User: Which surface of the tail terminator protein does this nanobody cover?

Target: MSTVTLAAQAIAKAALTGVPVSSIVTNDPARFVRITRIGGPRERFLDRARILVECYGSKPSGSPDTGWSETAATTLADAFQAASSGGPWAGLWVTDWSPDSLSDYANPDYPKHARFQFTGTLFVLRS

Starting nanobody: EVQLLESGGGEVQPGGSLRLSCAASGFTFSDYSMSWYRQAPGKQREWVSVIFPTGVAFYAESVKGRFTISRDNAKNTLYLQMSSLRAEDTAVYYCAKRGNYSESYYGYYWGQGTLVTVKP

In silico complex, binder last:
Amino acid sequence: MSTVTLAAQAIAKAALTGVPVSSIVTNDPARFVRITRIGGPRERFLDRARILVECYGSKPSGSPDTGWSETAATTLADAFQAASSGGPWAGLWVTDWSPDSLSDYANPDYPKHARFQFTGTLFVLRS
Amino acid sequence: EVQLLESGGGEVQPGGSLRLSCAASGFTFSDYSMSWYRQAPGKQREWVSVIFPTGVAFYAESVKGRFTISRDNAKNTLYLQMSSLRAEDTAVYYCAKRGNYSESYYGYYWGQGTLVTVKP
Repeated sequence: MSTVTLAAQAIAKAALTGVPVSSIVTNDPARFVRITRIGGPRERFLDRARILVECYGSKPSGSPDTGWSETAATTLADAFQAASSGGPWAGLWVTDWSPDSLSDYANPDYPKHARFQFTGTLFVLRS
Repeated sequence: EVQLLESGGGEVQPGGSLRLSCAASGFTFSDYSMSWYRQAPGKQREWVSVIFPTGVAFYAESVKGRFTISRDNAKNTLYLQMSSLRAEDTAVYYCAKRGNYSESYYGYYWGQGTLVTVKP
């Protein structure tokens, strides 16, 4: 696991109550967030990590919860935007967040869940 | 249908205190992060603070240690307790909620603002 991914998980956990956050999800909880590094250059003093954030939500009835999934995504957008005002995150200093794109579509591997996802670049100081 | 109404602004001496309130309606308040912004005369609107559903809060460096953001989910109300006020804190203060992706995705809903004036 990239240490930048651990910082992103810490940011998300600070913003969302009782929601599992990881890069690998092995149980199908009703509500969870998956964070994955999808690219970005690692420069000598700065990691410009492009990450994917996926907010999965299902209702107690077992059907997709688009309302919660969308709300979670907006909350995490605020958290990443504000991350440089807090920290350190998993021992790392975040200097900036640059949002990129959003998509809303179901994942067929999780038929009971809605998924709202966004990408962006998390700027992290390297040591 | 999102409505945000700020109140509690006024004139205060340097070193004084004020508490701002924002009454919110038209959304499930407890599910959202809520923010304060401010706009001084002739300047761009700047972020002041955010509070998340977890109760975790972040602050702009210029206000850290002097301002405290809080929320009362039972009353759908956001607060900003300001202390040790300085002349540079003079601004219109705005309560803000980020738009949902299906509504106002790229923007914020804003209140009308409440004016805080710190006398020189």

Expert: It covers a mostly helical face, spanning target Glu70 to Ser85 and the neighbouring Ala14 to Thr17. In the middle, target Asp78 meets binder Ser33, Phe52, Arg98 and Tyr108. Numbering is sequential along each chain, with no antibody scheme. The structures and the effects of all substitutions are computed rather than measured.

User: Binder Asn100 and Ser102, in CDR3, only graze target Glu70. True or false: N100S+S102R strengthens predicted binding.

Expert: False; predicted binding is essentially unchanged, so the parent sequence stays. Arg102 forms a salt bridge with target Glu70, but binder Thr54 loses a hydrogen bond and Arg98 loses some packing. The gains and losses may cancel.

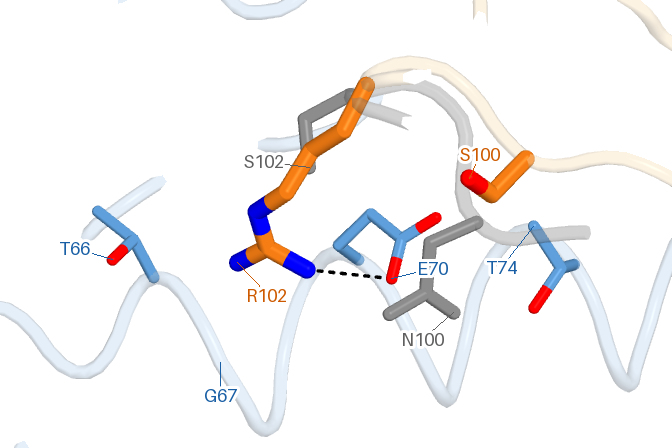
N100S+S102R near target Glu70 and Thr74, with old side chains gray, new ones orange and target residues blue. These views use one predicted model apiece and draw its polar contacts as dashes; only those that persist from model to model count as bonds in the text.

User: Ser33, in CDR1, rests against target Asp78 and hydrogen-bonds to it. Would you expect S33R to destabilise the complex?

Expert: Yes, the complex is predicted to be less stable. This candidate has no reliable pose, so its contacts are unknown. Arginine complements aspartate in charge, but probably needs more room than this site offers.

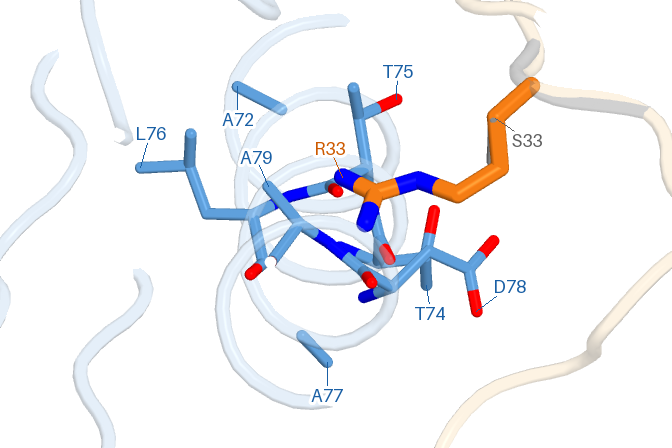
S33R laid onto the parent's pose, near target Thr75 and Asp78.

User: Phe52, in CDR2, lies against target Ala15, Asp78 and Ala79. True or false: F52V would boost predicted affinity.

Expert: False; predicted affinity falls sharply, and the binder's placement becomes uncertain. Valine is hydrophobic too, but may be too short to span the two helices that the ring touches.

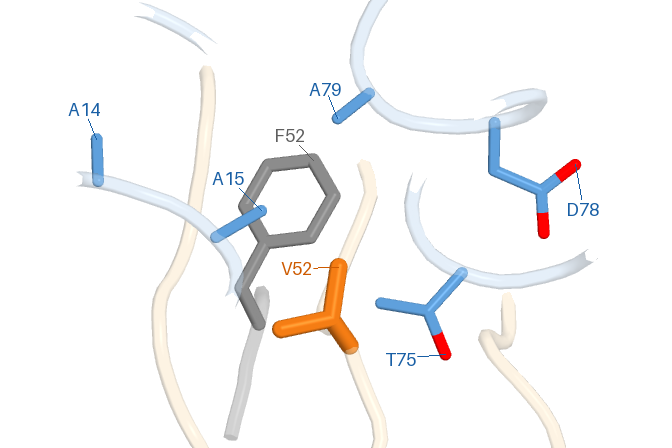
F52V near target Ala15, Asp78 and Ala79.

User: S33T also replaces the serine that bonds to target Asp78. Would dropping it from the panel mean missing a better binder?

Expert: No, drop it; predicted binding declines, with no dependable pose. Threonine keeps a hydroxyl and adds only a methyl group. Together with the arginine result, that suggests a tight space suited to serine.

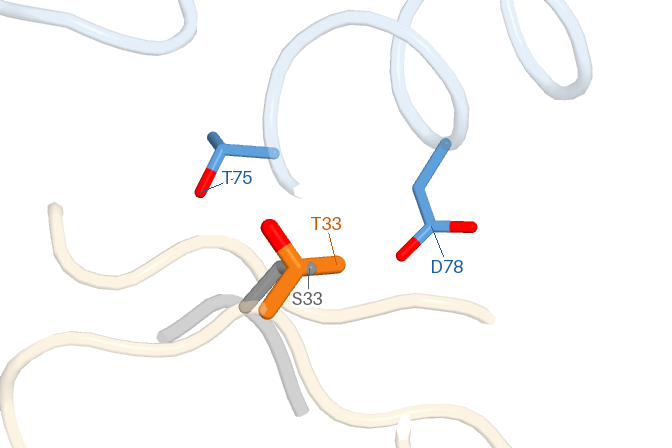
S33T beside target Thr75 and Asp78.

User: Arg98, in CDR3, lies along target Thr74 and Ala77 and forms a salt bridge with Asp78. Tell me if R98L compromises binding.

Expert: Yes, predicted binding is severely compromised. The new contacts cannot be assigned, but leucine has no charge to pair with the aspartate, which is a likely cause.

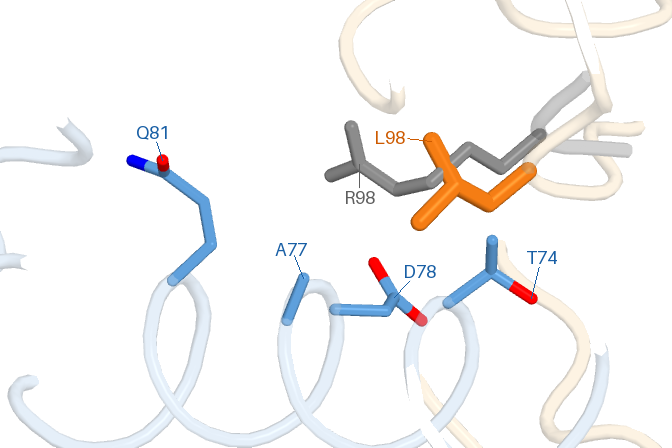
R98L near target Thr74, Ala77 and Asp78.

User: What does R98V, replacing the same salt-bridging arginine, do to binding?

Expert: It greatly weakens predicted binding, again leaving the pose unresolved. Two hydrophobic replacements fare alike, which suggests that the site needs arginine's charge, its reach or both.

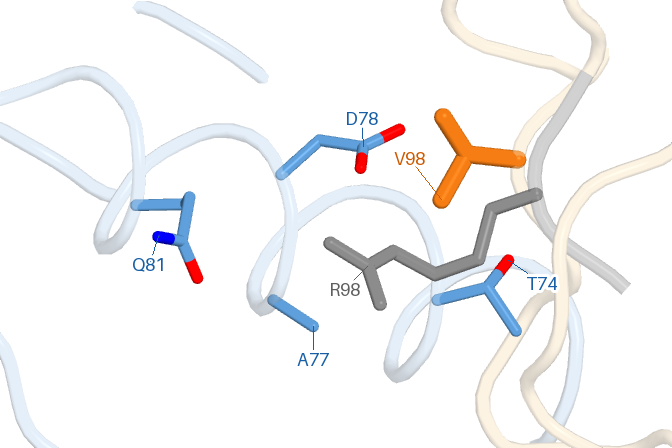
R98V laid onto the parent's pose, near target Thr74, Ala77 and Asp78.

User: Back to binder Phe52, over target Ala15, Asp78 and Ala79. True or false: F52I strengthens predicted binding.

Expert: False; predicted binding gets much weaker, and no trustworthy pose emerges. Isoleucine is larger than valine, yet a branched chain apparently cannot replace a broad, flat ring against these small alanines.

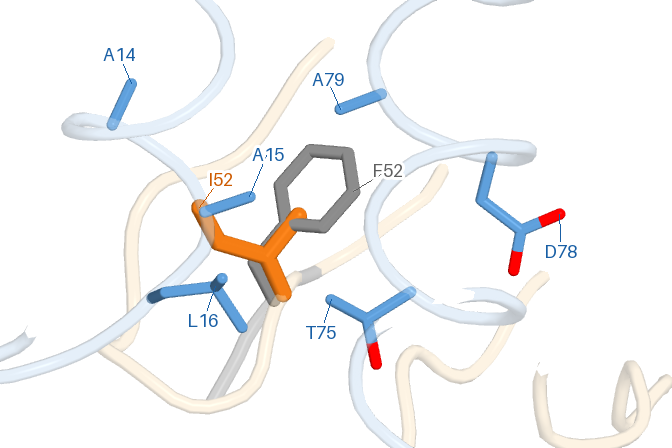
F52I laid onto the parent's pose, near target Ala15, Asp78 and Ala79.

User: Pro53, in CDR2, sits against target Thr75. Would you expect P53N to destabilise the complex?

Expert: Yes, a large loss of stability is predicted, with the binder's position left unclear. Proline offers a nonpolar surface and restrains the backbone, so asparagine may cost both packing and loop shape.

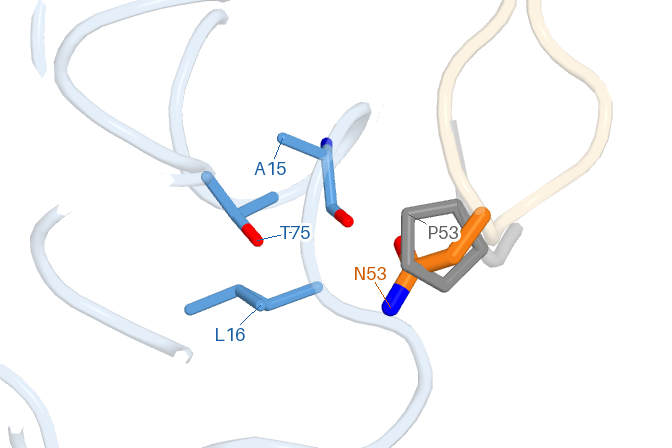
P53N near target Ala15, Leu16 and Thr75.

User: Tyr105, in CDR3, contacts Leu102 on a target strand. True or false: Y105M would boost predicted affinity.

Expert: False; predicted affinity stays about level. Methionine keeps the contact with target Leu102 and also reaches Thr74, so a flexible hydrophobic chain seems to serve as well as the ring. The starting nanobody remains the parent sequence.

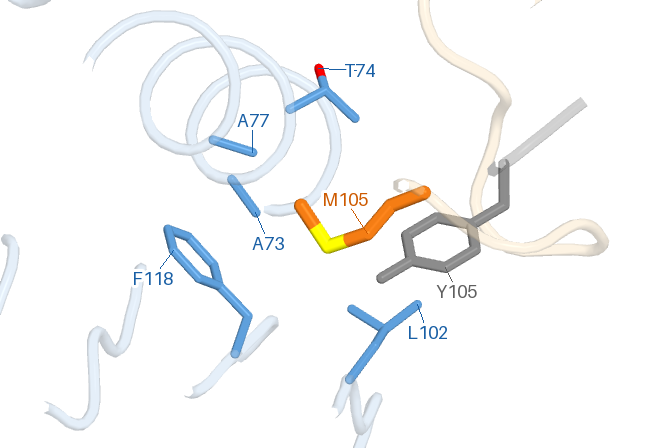
Y105M near target Thr74 and Leu102.

User: Phe58, in CDR2, rests on target Ala82 and Trp89. Would dropping F58L from the panel mean missing a better binder?

Expert: Yes, keep it; it is predicted to bind far better and becomes the parent sequence. Leucine touches the same target residues, so the contacts alone do not explain the gain. The smaller side chain may fit more comfortably beside the tryptophan.

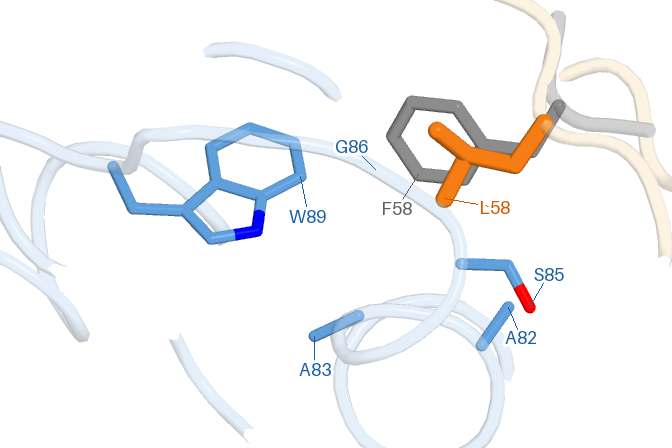
F58L near target Ala82 and Trp89.

User: Tyr108, in CDR3, hydrogen-bonds to target Asp78. Tell me if Y108D compromises binding.

Expert: Yes, predicted binding suffers badly. The new aspartate makes no consistent contact with the target. It is probably too short, and its negative charge may also be unwelcome near target Asp78.

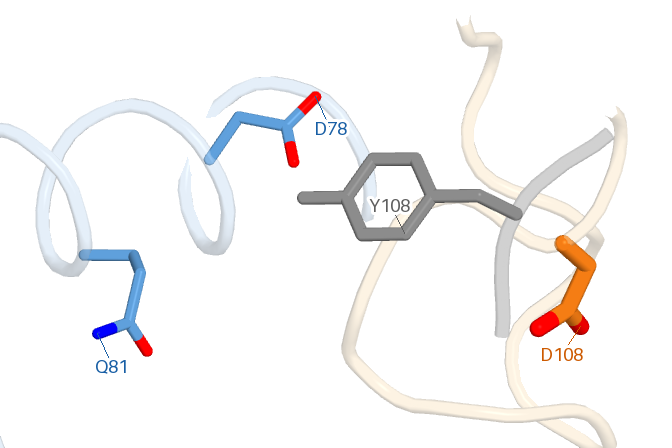
Y108D with target Asp78 and Gln81.

User: Thr54, in CDR2, nestles against target Ala14 through Thr17 and hydrogen-bonds to the Ala14 backbone. What does T54V do to binding?

Expert: It weakens predicted binding greatly. Valine only brushes that stretch, and binder Tyr32, Val56 and Asn100 lose contacts too. Since valine has nearly threonine's shape, the missing hydroxyl is the likely cause.

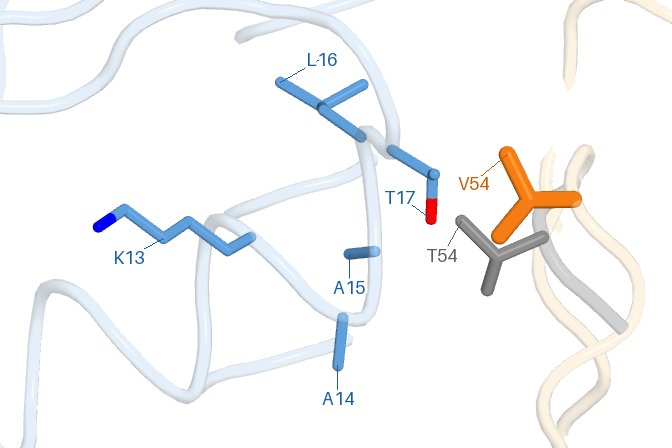
T54V near target Ala14, Ala15 and Thr17.

User: Binder Phe52 covers target Ala15, Asp78 and Ala79, while Tyr106, in CDR3, skims target Asp100 and Ser101. True or false: F52N+Y106F strengthens predicted binding.

Expert: False; predicted binding is far weaker, and the pose is uncertain. The other Phe52 substitutions make the loss of that ring the main suspect, although this candidate cannot separate the two changes.

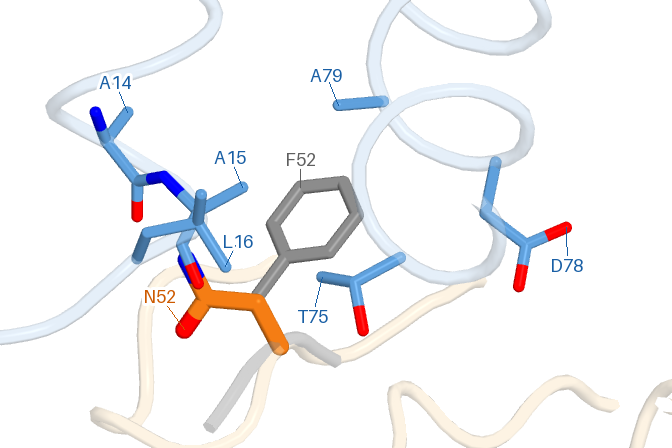
F52N laid onto the parent's pose, near target Ala15, Asp78 and Ala79.

User: In the current parent sequence, the backbone of binder Ser102 hydrogen-bonds to target Glu70. Would you expect S102K to destabilise the complex?

Expert: No, predicted stability stays about the same, and the substitution is not carried forward. Lysine makes only glancing contact with target Glu70 and Asp104. Simply being near acidic residues seems to add little.

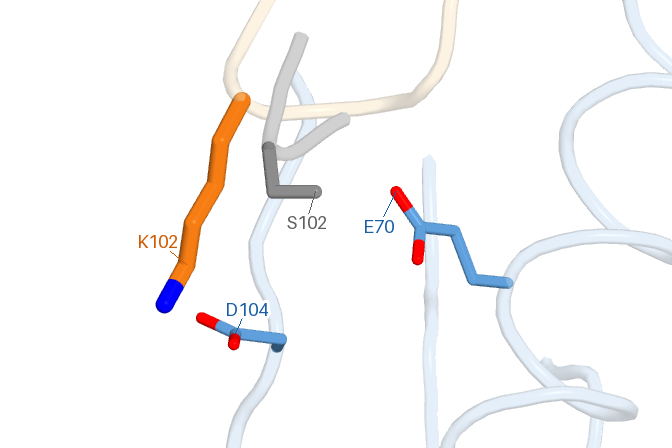
S102K near target Glu70 and Asp104.

User: In CDR3, Asn100 now leans on target Glu70, and Ser104 has no lasting target contact. True or false: N100L+S104G would boost predicted affinity.

Expert: True, predicted affinity goes up, and both substitutions join the parent sequence. Leu100 still meets target Glu70, Gly104 stays out of contact, and binder Ser102 gains a hydrogen bond to that glutamate. Leucine may pack better, or glycine may let the loop settle; neither can be credited alone.

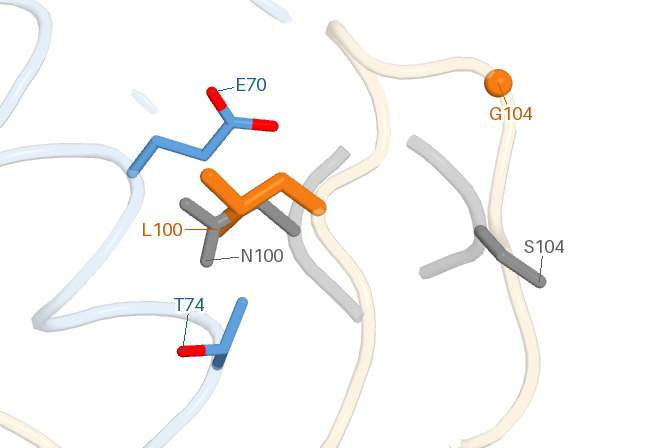
N100L+S104G with target Glu70 and Thr74.

User: Tyr32, in CDR1, lies against target Thr71 and hydrogen-bonds to it. Would dropping Y32G mean missing a better binder?

Expert: Yes, keep it; predicted binding improves, making this the parent sequence. Glycine hardly touches target Thr71 and Thr75, but binder Ser33 gains packing and a backbone hydrogen bond with Thr75. Binder Tyr101 and Ser102 meanwhile lose their hydrogen bonds to target Glu70. Removing the ring may let CDR1 sit closer to the helix, outweighing those losses.

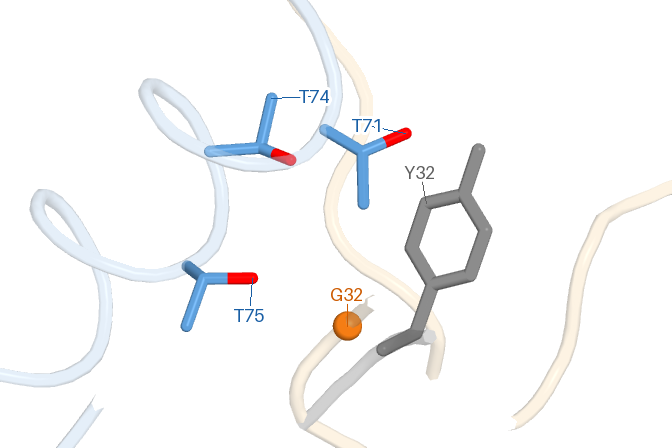
Y32G near target Thr71, Thr74 and Thr75.

User: Gly99, in CDR3, lightly touches target Thr74. Tell me if G99Q compromises binding.

Expert: No, predicted binding is intact but no better, so the parent sequence stays. Glutamine also just grazes target Thr74, while binder Leu58 loses contact with target Trp89. The added side chain apparently finds no useful partner.

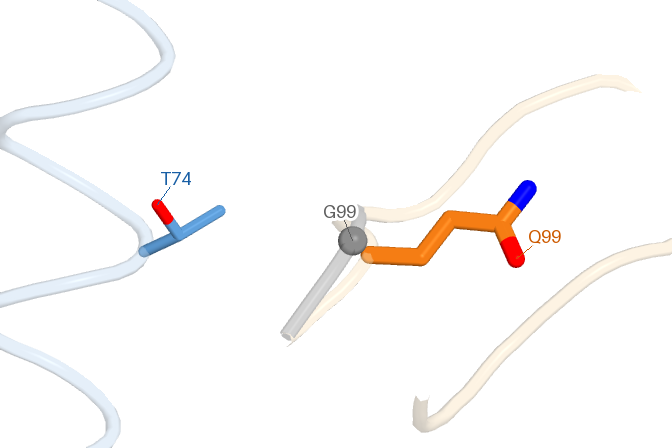
G99Q beside target Thr74.

User: Val50, in CDR2, brushes target Asp78 and Ala82. Binder Leu100 now sits among target Glu70, Thr74, Leu102 and Phe116. What does V50K+L100R do to binding?

Expert: It weakens predicted binding sharply, leaving no reliable pose. Lysine may crowd the residues around target Asp78, and arginine may bring charge into a partly hydrophobic patch. Either or both could be responsible.

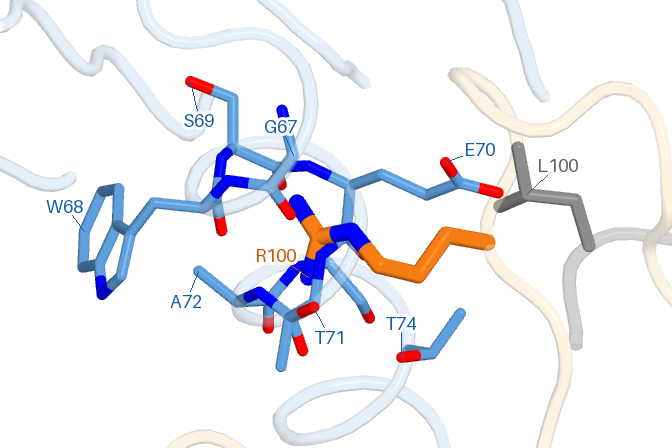
L100R laid onto the parent's pose, near target Glu70 and Thr74.

User: Which candidate ranks best overall?

Expert: The one carrying Y32G+F58L+N100L+S104G. It is predicted to bind far better than the starting nanobody, and its interface is modelled with confidence.

Final sequence: EVQLLESGGGEVQPGGSLRLSCAASGFTFSDGSMSWYRQAPGKQREWVSVIFPTGVALYAESVKGRFTISRDNAKNTLYLQMSSLRAEDTAVYYCAKRGLYSEGYYGYYWGQGTLVTVKP

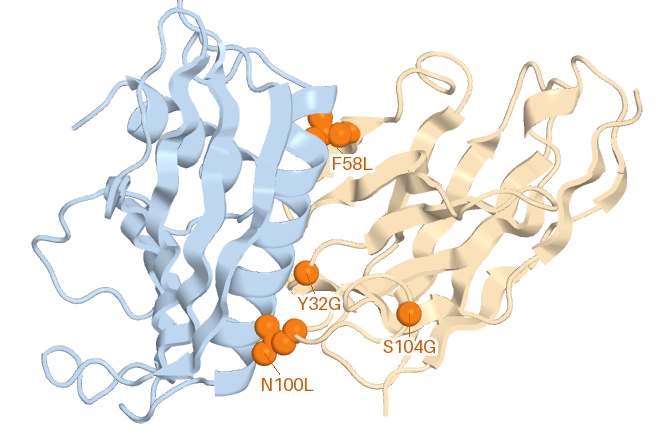
The whole final complex, with the target pale blue, the binder pale orange and the side chains that differ from the start as orange spheres.

User: What does this target want from a binder?

Expert: The predictions favor a polar centre around target Asp78, supplied by the binder's small Ser33, positively charged Arg98 and hydrogen-bonding Tyr108. Beside it, they favor an aromatic Phe52, a rigid Pro53 and the hydroxyl of Thr54 in CDR2.

On the flanks, they prefer leucine to phenylalanine at binder position 58, against target Ala82 and Trp89, and glycine to tyrosine at position 32. Binder Leu100, favored together with Gly104, ends up against target Leu102 and Phe116. Binder positions 99, 102 and 105 tolerate the substitutions tried, without clear gain.

The changes to avoid in the binder, on these predictions, are enlarging Ser33, removing the Phe52 ring, replacing Pro53, stripping the polar groups from Thr54 or Arg98, making position 108 acidic, and adding positive charges at positions 50 and 100 together.